User: A phenylalanine sits among the glutamates and lysines on one helix of my target, the periplasmic divalent cation tolerance protein. How does this 82-residue minibinder meet that surface?

Target: MLLVYTPCSSKEEAKFIASSLLKEGLIACANIIPNINSLYVWEGIVKDEEEFLLFAKCKEENKQGVEDRITELHSYECPCILQFSPTKTNTPFEAWLNNQ

Starting binder: DPPRRHRMSLEKLIRRLAEILEFLEEGDEEDNDFLFRLAEAYLEQLEEYIESGDGNPFARAFLRAARRRLRAARRRFREQRR

In silico complex, binder last:
């Protein structure tokens, strides 16, 4: 399985993306973490912006489809979309995820 | 401007708003309030495009149709909750 990480501009956008991916069978479940701080340097200044993190779980076979769909749905021109392999997943949860 | 924060193009905005409206018209979600809020936010962005002169005749027609579709979806959703 893969963990999918993508910050969104609003909670509503994060929910829309998650709901769309769920309906299309691309992800098994998602969490939305509100009110994250996104810090980065732009033109020599540290920026601090509020975002909403979509954190989803999918089958590895769906990795490219998930990236493509998030790119289409996301309001950003260049969204951050990261995918991670967990070191270990507890067996009952992994079995459930693989049947989604 | 940081690249990831650029405003959606007019074409992408129209496509996203159309998808949200289709989602609402299918009507299967327990909680659609976030979709109504997102649609309103994108309608406001579309209005800004048109008011700034960056719109076109298709965008104007789409805005009118989108408002009608959103109102109709809102009415149906309220009736289903009663």
């Amino acid at each position: 399985m893969l963990l999918v990480y993508t910050p969104c501009s609003s909670k509503e956008e994060a929910k829309f993306i998650a709901s769309s991916l769920l309906k299309e069978g691309l992800i098994a479940c998602a969490n939305i973490i509100p009110n994250i701080n996104s810090l980065y340097v732009w033109e020599g200044i540290v920026k601090d912006e509020e975002e909403f993190l979509l954190f989803a779980k999918c089958k590895e076979e769906n990795k490219q489809g998930v990236e493509d769909r998030i790119t289409e749905l996301h309001s950003y021109e260049c969204p951050c979309i990261l995918q991670f392999s967990p070191t270990k997943t507890n067996t009952p949860f992994e079995a459930w995820l693989n049947n989604q | 401007d940081p690249p990831r924060r650029h405003r959606m193009s007019l074409e992408k905005l129209i496509r996203r708003l159309a998808e949200i409206l289709e989602f609402l018209e299918e009507g299967d979600e327990e909680d659609n309030d976030f979709l109504f809020r997102l649609a309103e936010a994108y309608l406001e962005q579309l209005e800004e495009y048109i008011e700034s002169g960056d719109g076109n005749p298709f965008a104007r027609a789409f805005l009118r149709a989108a408002r009608r579709r959103l109102r109709a979806a809102r009415r149906r959703f309220r009736e289903q909750r009663r």

Model: All structures and binding effects here are computed predictions, not measurements. That residue is the target's Phe16, covered by the binder's Ile20 and Phe23 from helix 1 and Phe34, Leu35 and Leu38 from helix 2. The binder's N-terminal loop reaches toward the target's strands. Each candidate is compared with the reference, the best design so far.

User: Is the Tyr42Phe candidate a poorer binder than the starting design?

Model: Yes, it is predicted to be poorer. The binder's Tyr42, on helix 2, only grazes the target's Glu13 and Ser75. Its hydroxyl may suit that polar edge, but the candidate has no reliable pose to confirm this.

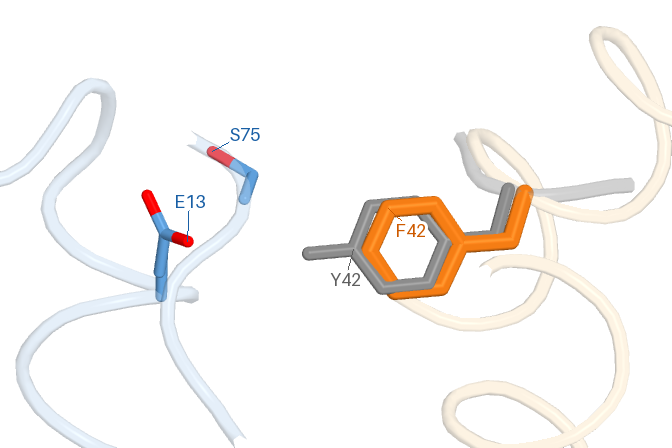
Tyr42Phe beside target Glu13 and Ser75, with the old side chain gray, the new one orange and target residues blue. These views use one predicted model apiece and draw its polar contacts as dashes; the text counts only contacts that most of the models share.

User: Would Ile20Met bind better or worse?

Model: Worse, by prediction. Ile20 rests against the target's Phe16. The new placement is uncertain, though flexible methionine may fit the ring less snugly than branched isoleucine.

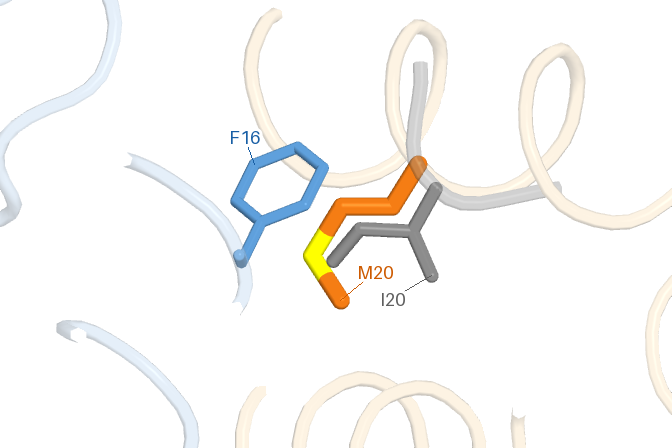
Ile20Met beside target Phe16.

User: Is Ser9Asn with Glu19Phe tighter or looser?

Model: Much looser in the model. The loop residue Ser9 hardly reaches the target's Glu77, while Glu19 on helix 1 forms a salt bridge with target Arg69. Losing that bridge is a plausible cause, but the mutations come together and yield no dependable structure.

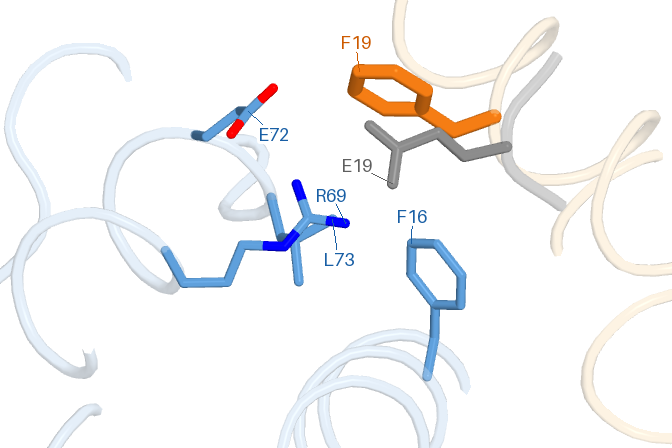
Glu19Phe with target Phe16, Arg69, Glu72 and Leu73.

User: Does Phe34Gly make a poorer binder?

Model: Yes, predicted binding falls. Phe34 lies against the target's Glu12, Lys15 and Phe16. The new pose is unresolved, but glycine has no side chain to pack there and may also loosen helix 2.

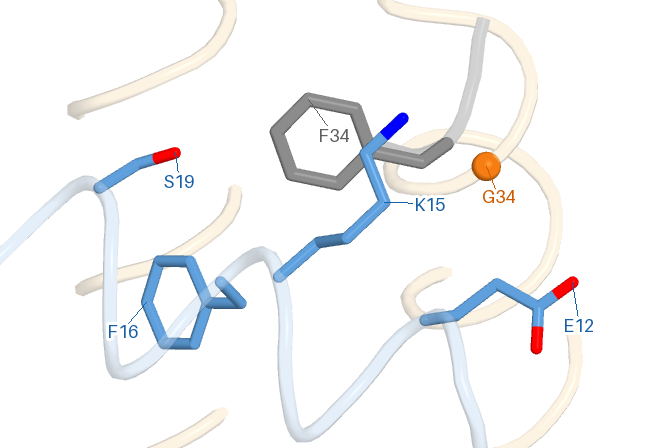
Phe34Gly with target Glu12, Lys15, Phe16 and Ser19.

User: Would Arg5His with Leu38His bind better or worse?

Model: Far worse, as computed. In the binder's loop, Arg5 forms salt bridges with target Glu49 and Glu51 and a hydrogen bond to Tyr76. Leu38 nestles against target Glu12, Glu13 and Phe16. Histidine probably replaces neither arginine's charge nor leucine's nonpolar shape, but no clear pose emerges and either mutation could be responsible.

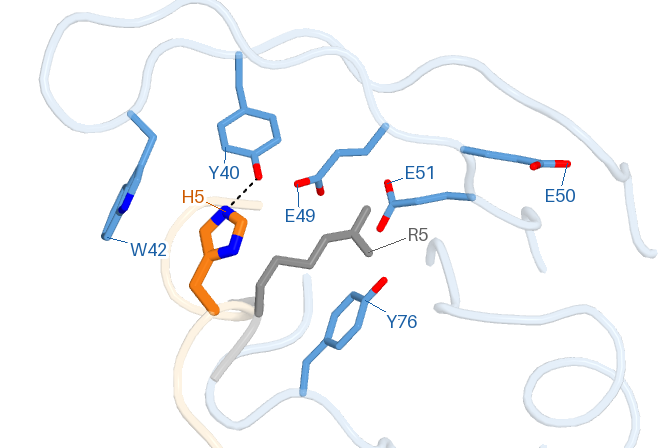
Arg5His with target Tyr40, Trp42, Glu49, Glu51 and Tyr76.

User: Is Phe23Asp with Leu38Tyr tighter or looser?

Model: It is predicted to be much looser. Phe23 touches the target's Phe16, Ser19 and Lys23, so both mutations alter the cover over Phe16, one adding charge and the other bulk. The candidate cannot be placed reliably, and this pair alone cannot separate their effects.

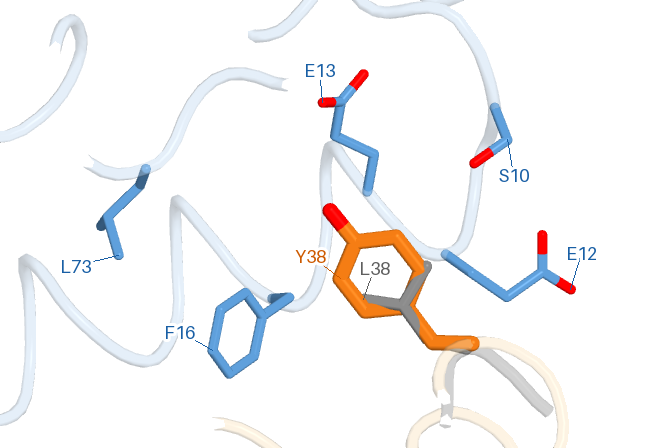
Leu38Tyr with target Glu12, Glu13 and Phe16.

User: Is Pro3Tyr with Met8Thr a poorer binder?

Model: No, it is modelled as equivalent, so the start remains the reference. Pro3 skims the target's Cys78, whereas Tyr3 packs against both Cys78 and Tyr76. Thr8 trades methionine's packing on target Ser75 for a hydrogen bond to its backbone. The binder's Asp1 gains hydrogen bonds too, but its Arg5 loses target Tyr76 and the Glu51 salt bridge, so these loop changes may cancel.

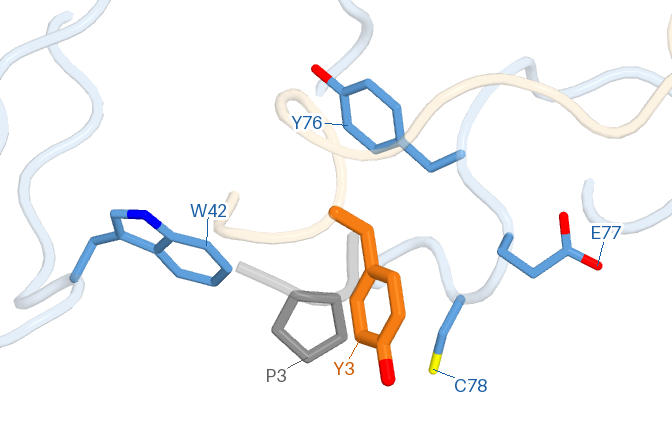
Pro3Tyr with target Trp42, Tyr76, Glu77 and Cys78.

User: Would Pro2Phe with Pro3His bind better or worse?

Model: Neither; predicted binding is about the same. Both new loop residues lean on the target's Trp42, but position 2 gives up target Tyr40. The binder's Arg16 gains hydrogen bonds to the target backbone, while its Arg5 loses bonds to target Glu49 and Tyr76. It looks like an even exchange.

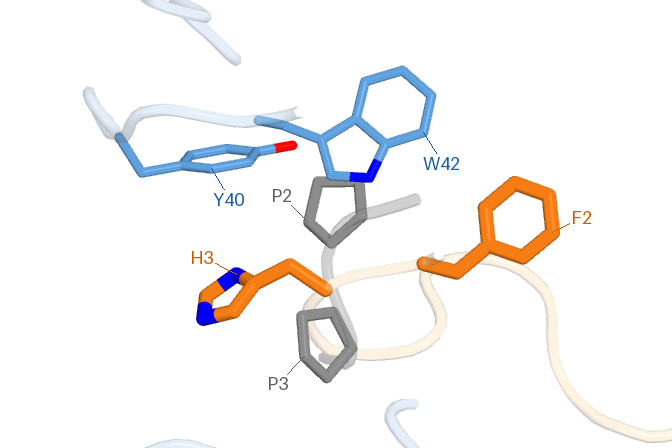
Pro2Phe and Pro3His with target Tyr40 and Trp42.

User: Is Arg16Leu tighter or looser?

Model: Much tighter by prediction, and it becomes the reference. Arg16, on helix 1, touches the target's Leu73 and hydrogen-bonds to the Glu72 backbone, but sits near the positive charge of target Arg69. Leucine keeps the Leu73 contact, and the binder's Arg15 takes over the hydrogen bond. The gain probably comes from relieving repulsion while pairing one nonpolar side chain with another.

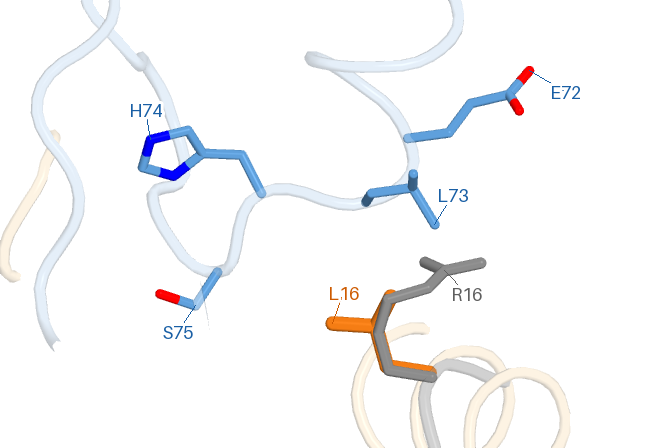
Arg16Leu with target Glu72, Leu73, His74 and Ser75.

User: Does adding Asp1Ser and Phe23Leu give a poorer binder?

Model: No, a better one in the model, and both carry forward. Position 1 has no lasting target contact either way. In the reference, Phe23 touches target Ser19 and Lys23, whereas Leu23 touches Phe16 and Lys23. Renewed packing on Phe16 may explain the gain, though neither mutation is tested alone.

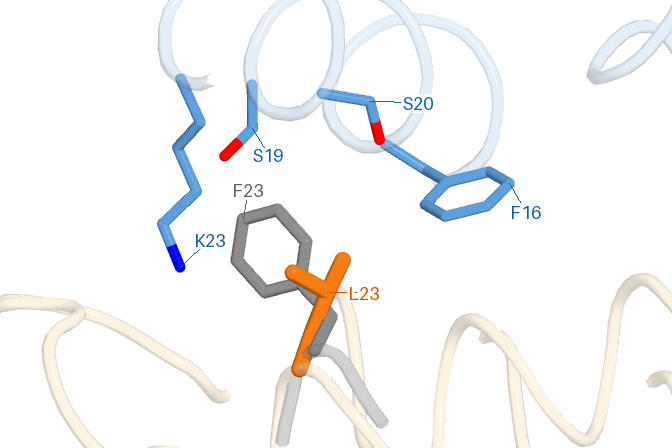
Phe23Leu with target Phe16, Ser19, Ser20 and Lys23.

User: Would Leu38Gln bind better or worse than this reference?

Model: It is expected to bind worse. Glutamine keeps leucine's contacts and even hydrogen-bonds to the target's Glu13 backbone, while the binder's Phe34 exchanges target Glu12 for Ser19. Taking a polar amide out of water beside Phe16 may cost more than the new bond repays.

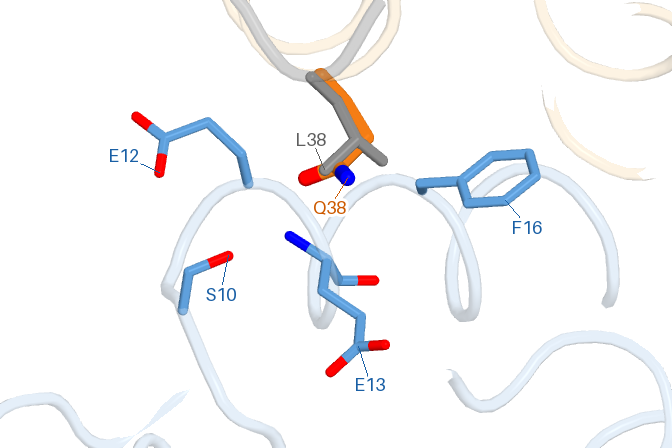
Leu38Gln with target Ser10, Glu12, Glu13 and Phe16.

User: Is Pro2Arg with Arg4Leu tighter or looser?

Model: Neither; computed affinity is about that of the reference, which stays. Here it is the binder's Arg4 that forms salt bridges with target Glu49 and Glu51 and bonds to Tyr76. Leu4 loses those bonds, and Arg2 only brushes target Tyr40, where proline packs. The contacts do not explain why this costs so little.

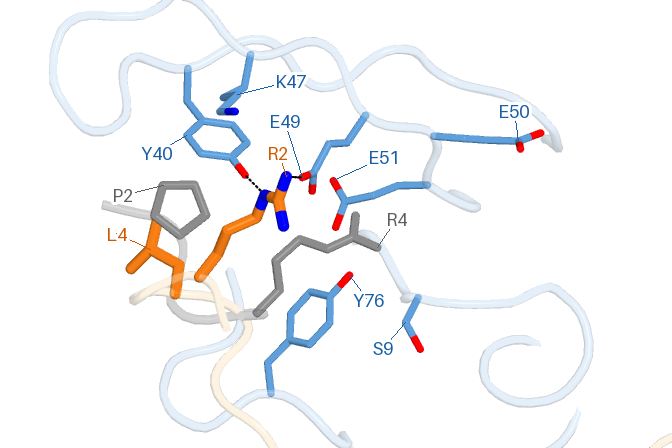
Pro2Arg and Arg4Leu with target Tyr40, Glu49, Glu51 and Tyr76.

User: Is Lys12Arg with Phe34Met a poorer binder?

Model: Yes, by prediction. Lys12, on helix 1, hydrogen-bonds to the target backbone at Thr71 and His74, and arginine adds Glu72. Met34, however, leaves target Phe16 and reaches Lys11, while the binder's Glu19 nears the like charge of target Glu24. Losing the aromatic contact would fit the Phe34Gly result, but Arg12 may share the blame.

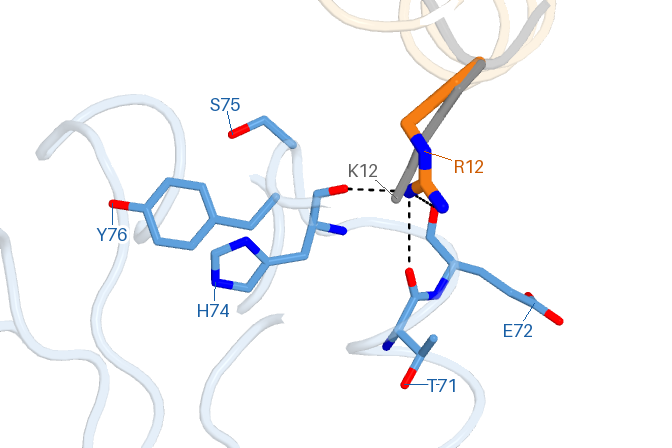
Lys12Arg with target Thr71, Glu72 and His74.

User: Would Leu38Tyr alone bind better or worse?

Model: Far worse in the model. Tyrosine still meets the target's Glu12, Glu13 and Phe16, but the binder's Phe34 stops packing against Phe16, and its Arg37 against Glu12. The larger ring seems to crowd out its neighbours.

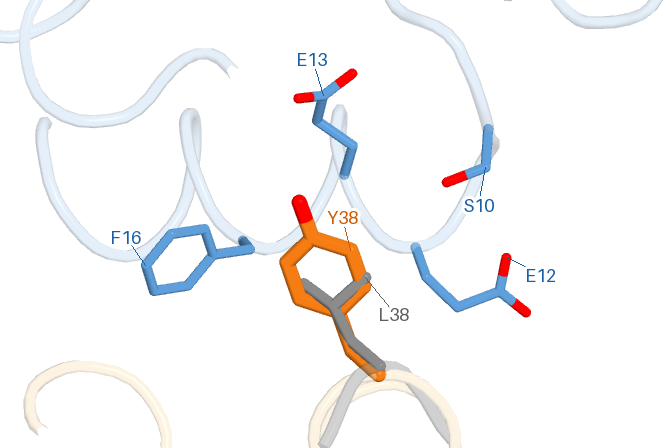
Leu38Tyr with target Ser10, Glu12, Glu13 and Phe16.

User: Is Leu23Asp with Glu29Gln tighter or looser?

Model: Predicted to be tighter, and it becomes the reference. Asp23 exchanges leucine's packing on target Phe16 and Lys23 for a salt bridge with that lysine. In the loop between the binder's helices, Gln29 loses glutamate's hydrogen bond to target Ser19. The bridge is a plausible benefit, though the mutations are not separated. This also suggests that tyrosine is the main liability in the earlier Phe23Asp and Leu38Tyr pair.

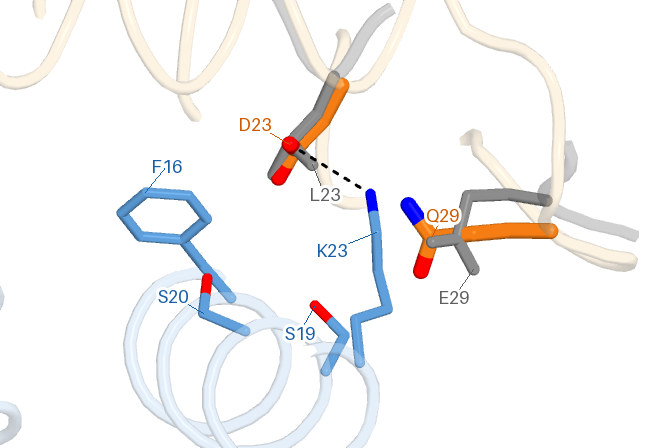
Leu23Asp and Glu29Gln with target Phe16, Ser19, Ser20 and Lys23.

User: Is Leu35Lys a poorer binder?

Model: Yes, computed binding weakens. Like leucine, lysine touches the target's Phe16, but it brings a positive charge close to target Lys23. Repulsion and a less nonpolar cover for the ring are likely causes.

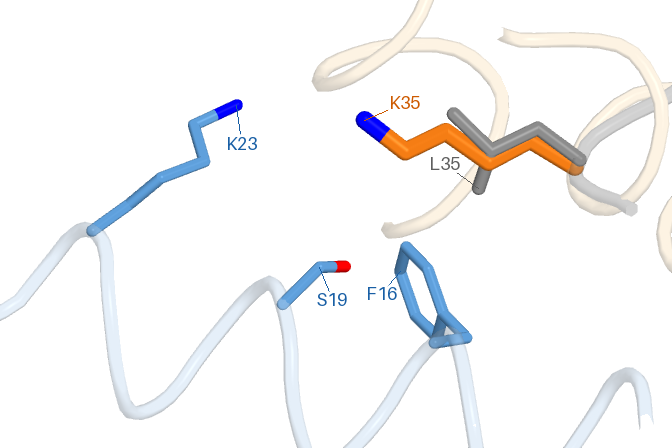
Leu35Lys with target Phe16, Ser19 and Lys23.

User: Which design is best overall?

Model: The one carrying Asp1Ser, Arg16Leu, Phe23Asp and Glu29Gln. It is predicted to bind far better than the start, with a confidently modelled interface.

Final binder: SPPRRHRMSLEKLIRLLAEILEDLEEGDQEDNDFLFRLAEAYLEQLEEYIESGDGNPFARAFLRAARRRLRAARRRFREQRR

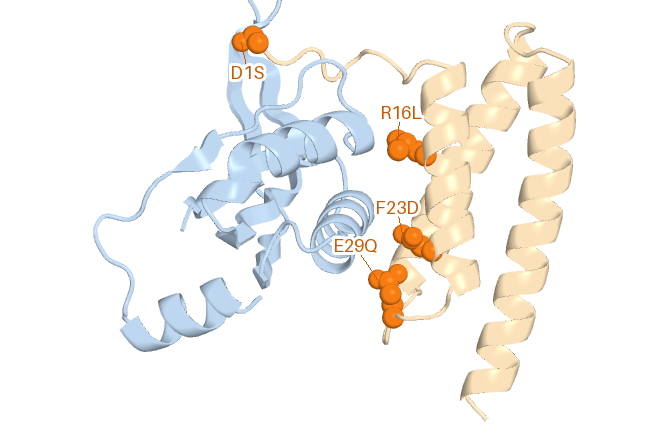
The final complex, with the target pale blue, the binder pale orange and side chains that differ from the start as orange spheres.

User: What does this target want from a binder?

Model: The predictions favor a nonpolar cover over the target's Phe16, made of the binder's branched Ile20, aromatic Phe34, Leu35 and Leu38, with binder Leu16 against target Leu73.

Around that core, they favor complementary charges: binder Glu19 for target Arg69, binder Arg37 for target Glu12, and binder Asp23, Glu26 and Asp28 for target Lys23. The binder's Lys12 adds hydrogen bonds to the target backbone. Several of these roles rest on modelled contacts alone, while positions 2 to 4 tolerate the substitutions tried without benefiting.

They disfavor positive charge near the target's Arg69 or Lys23, polar or bulky replacements at binder position 38, methionine at 20 and loss of the ring at 34. An extra hydrogen bond does not appear to make up for disturbing the core.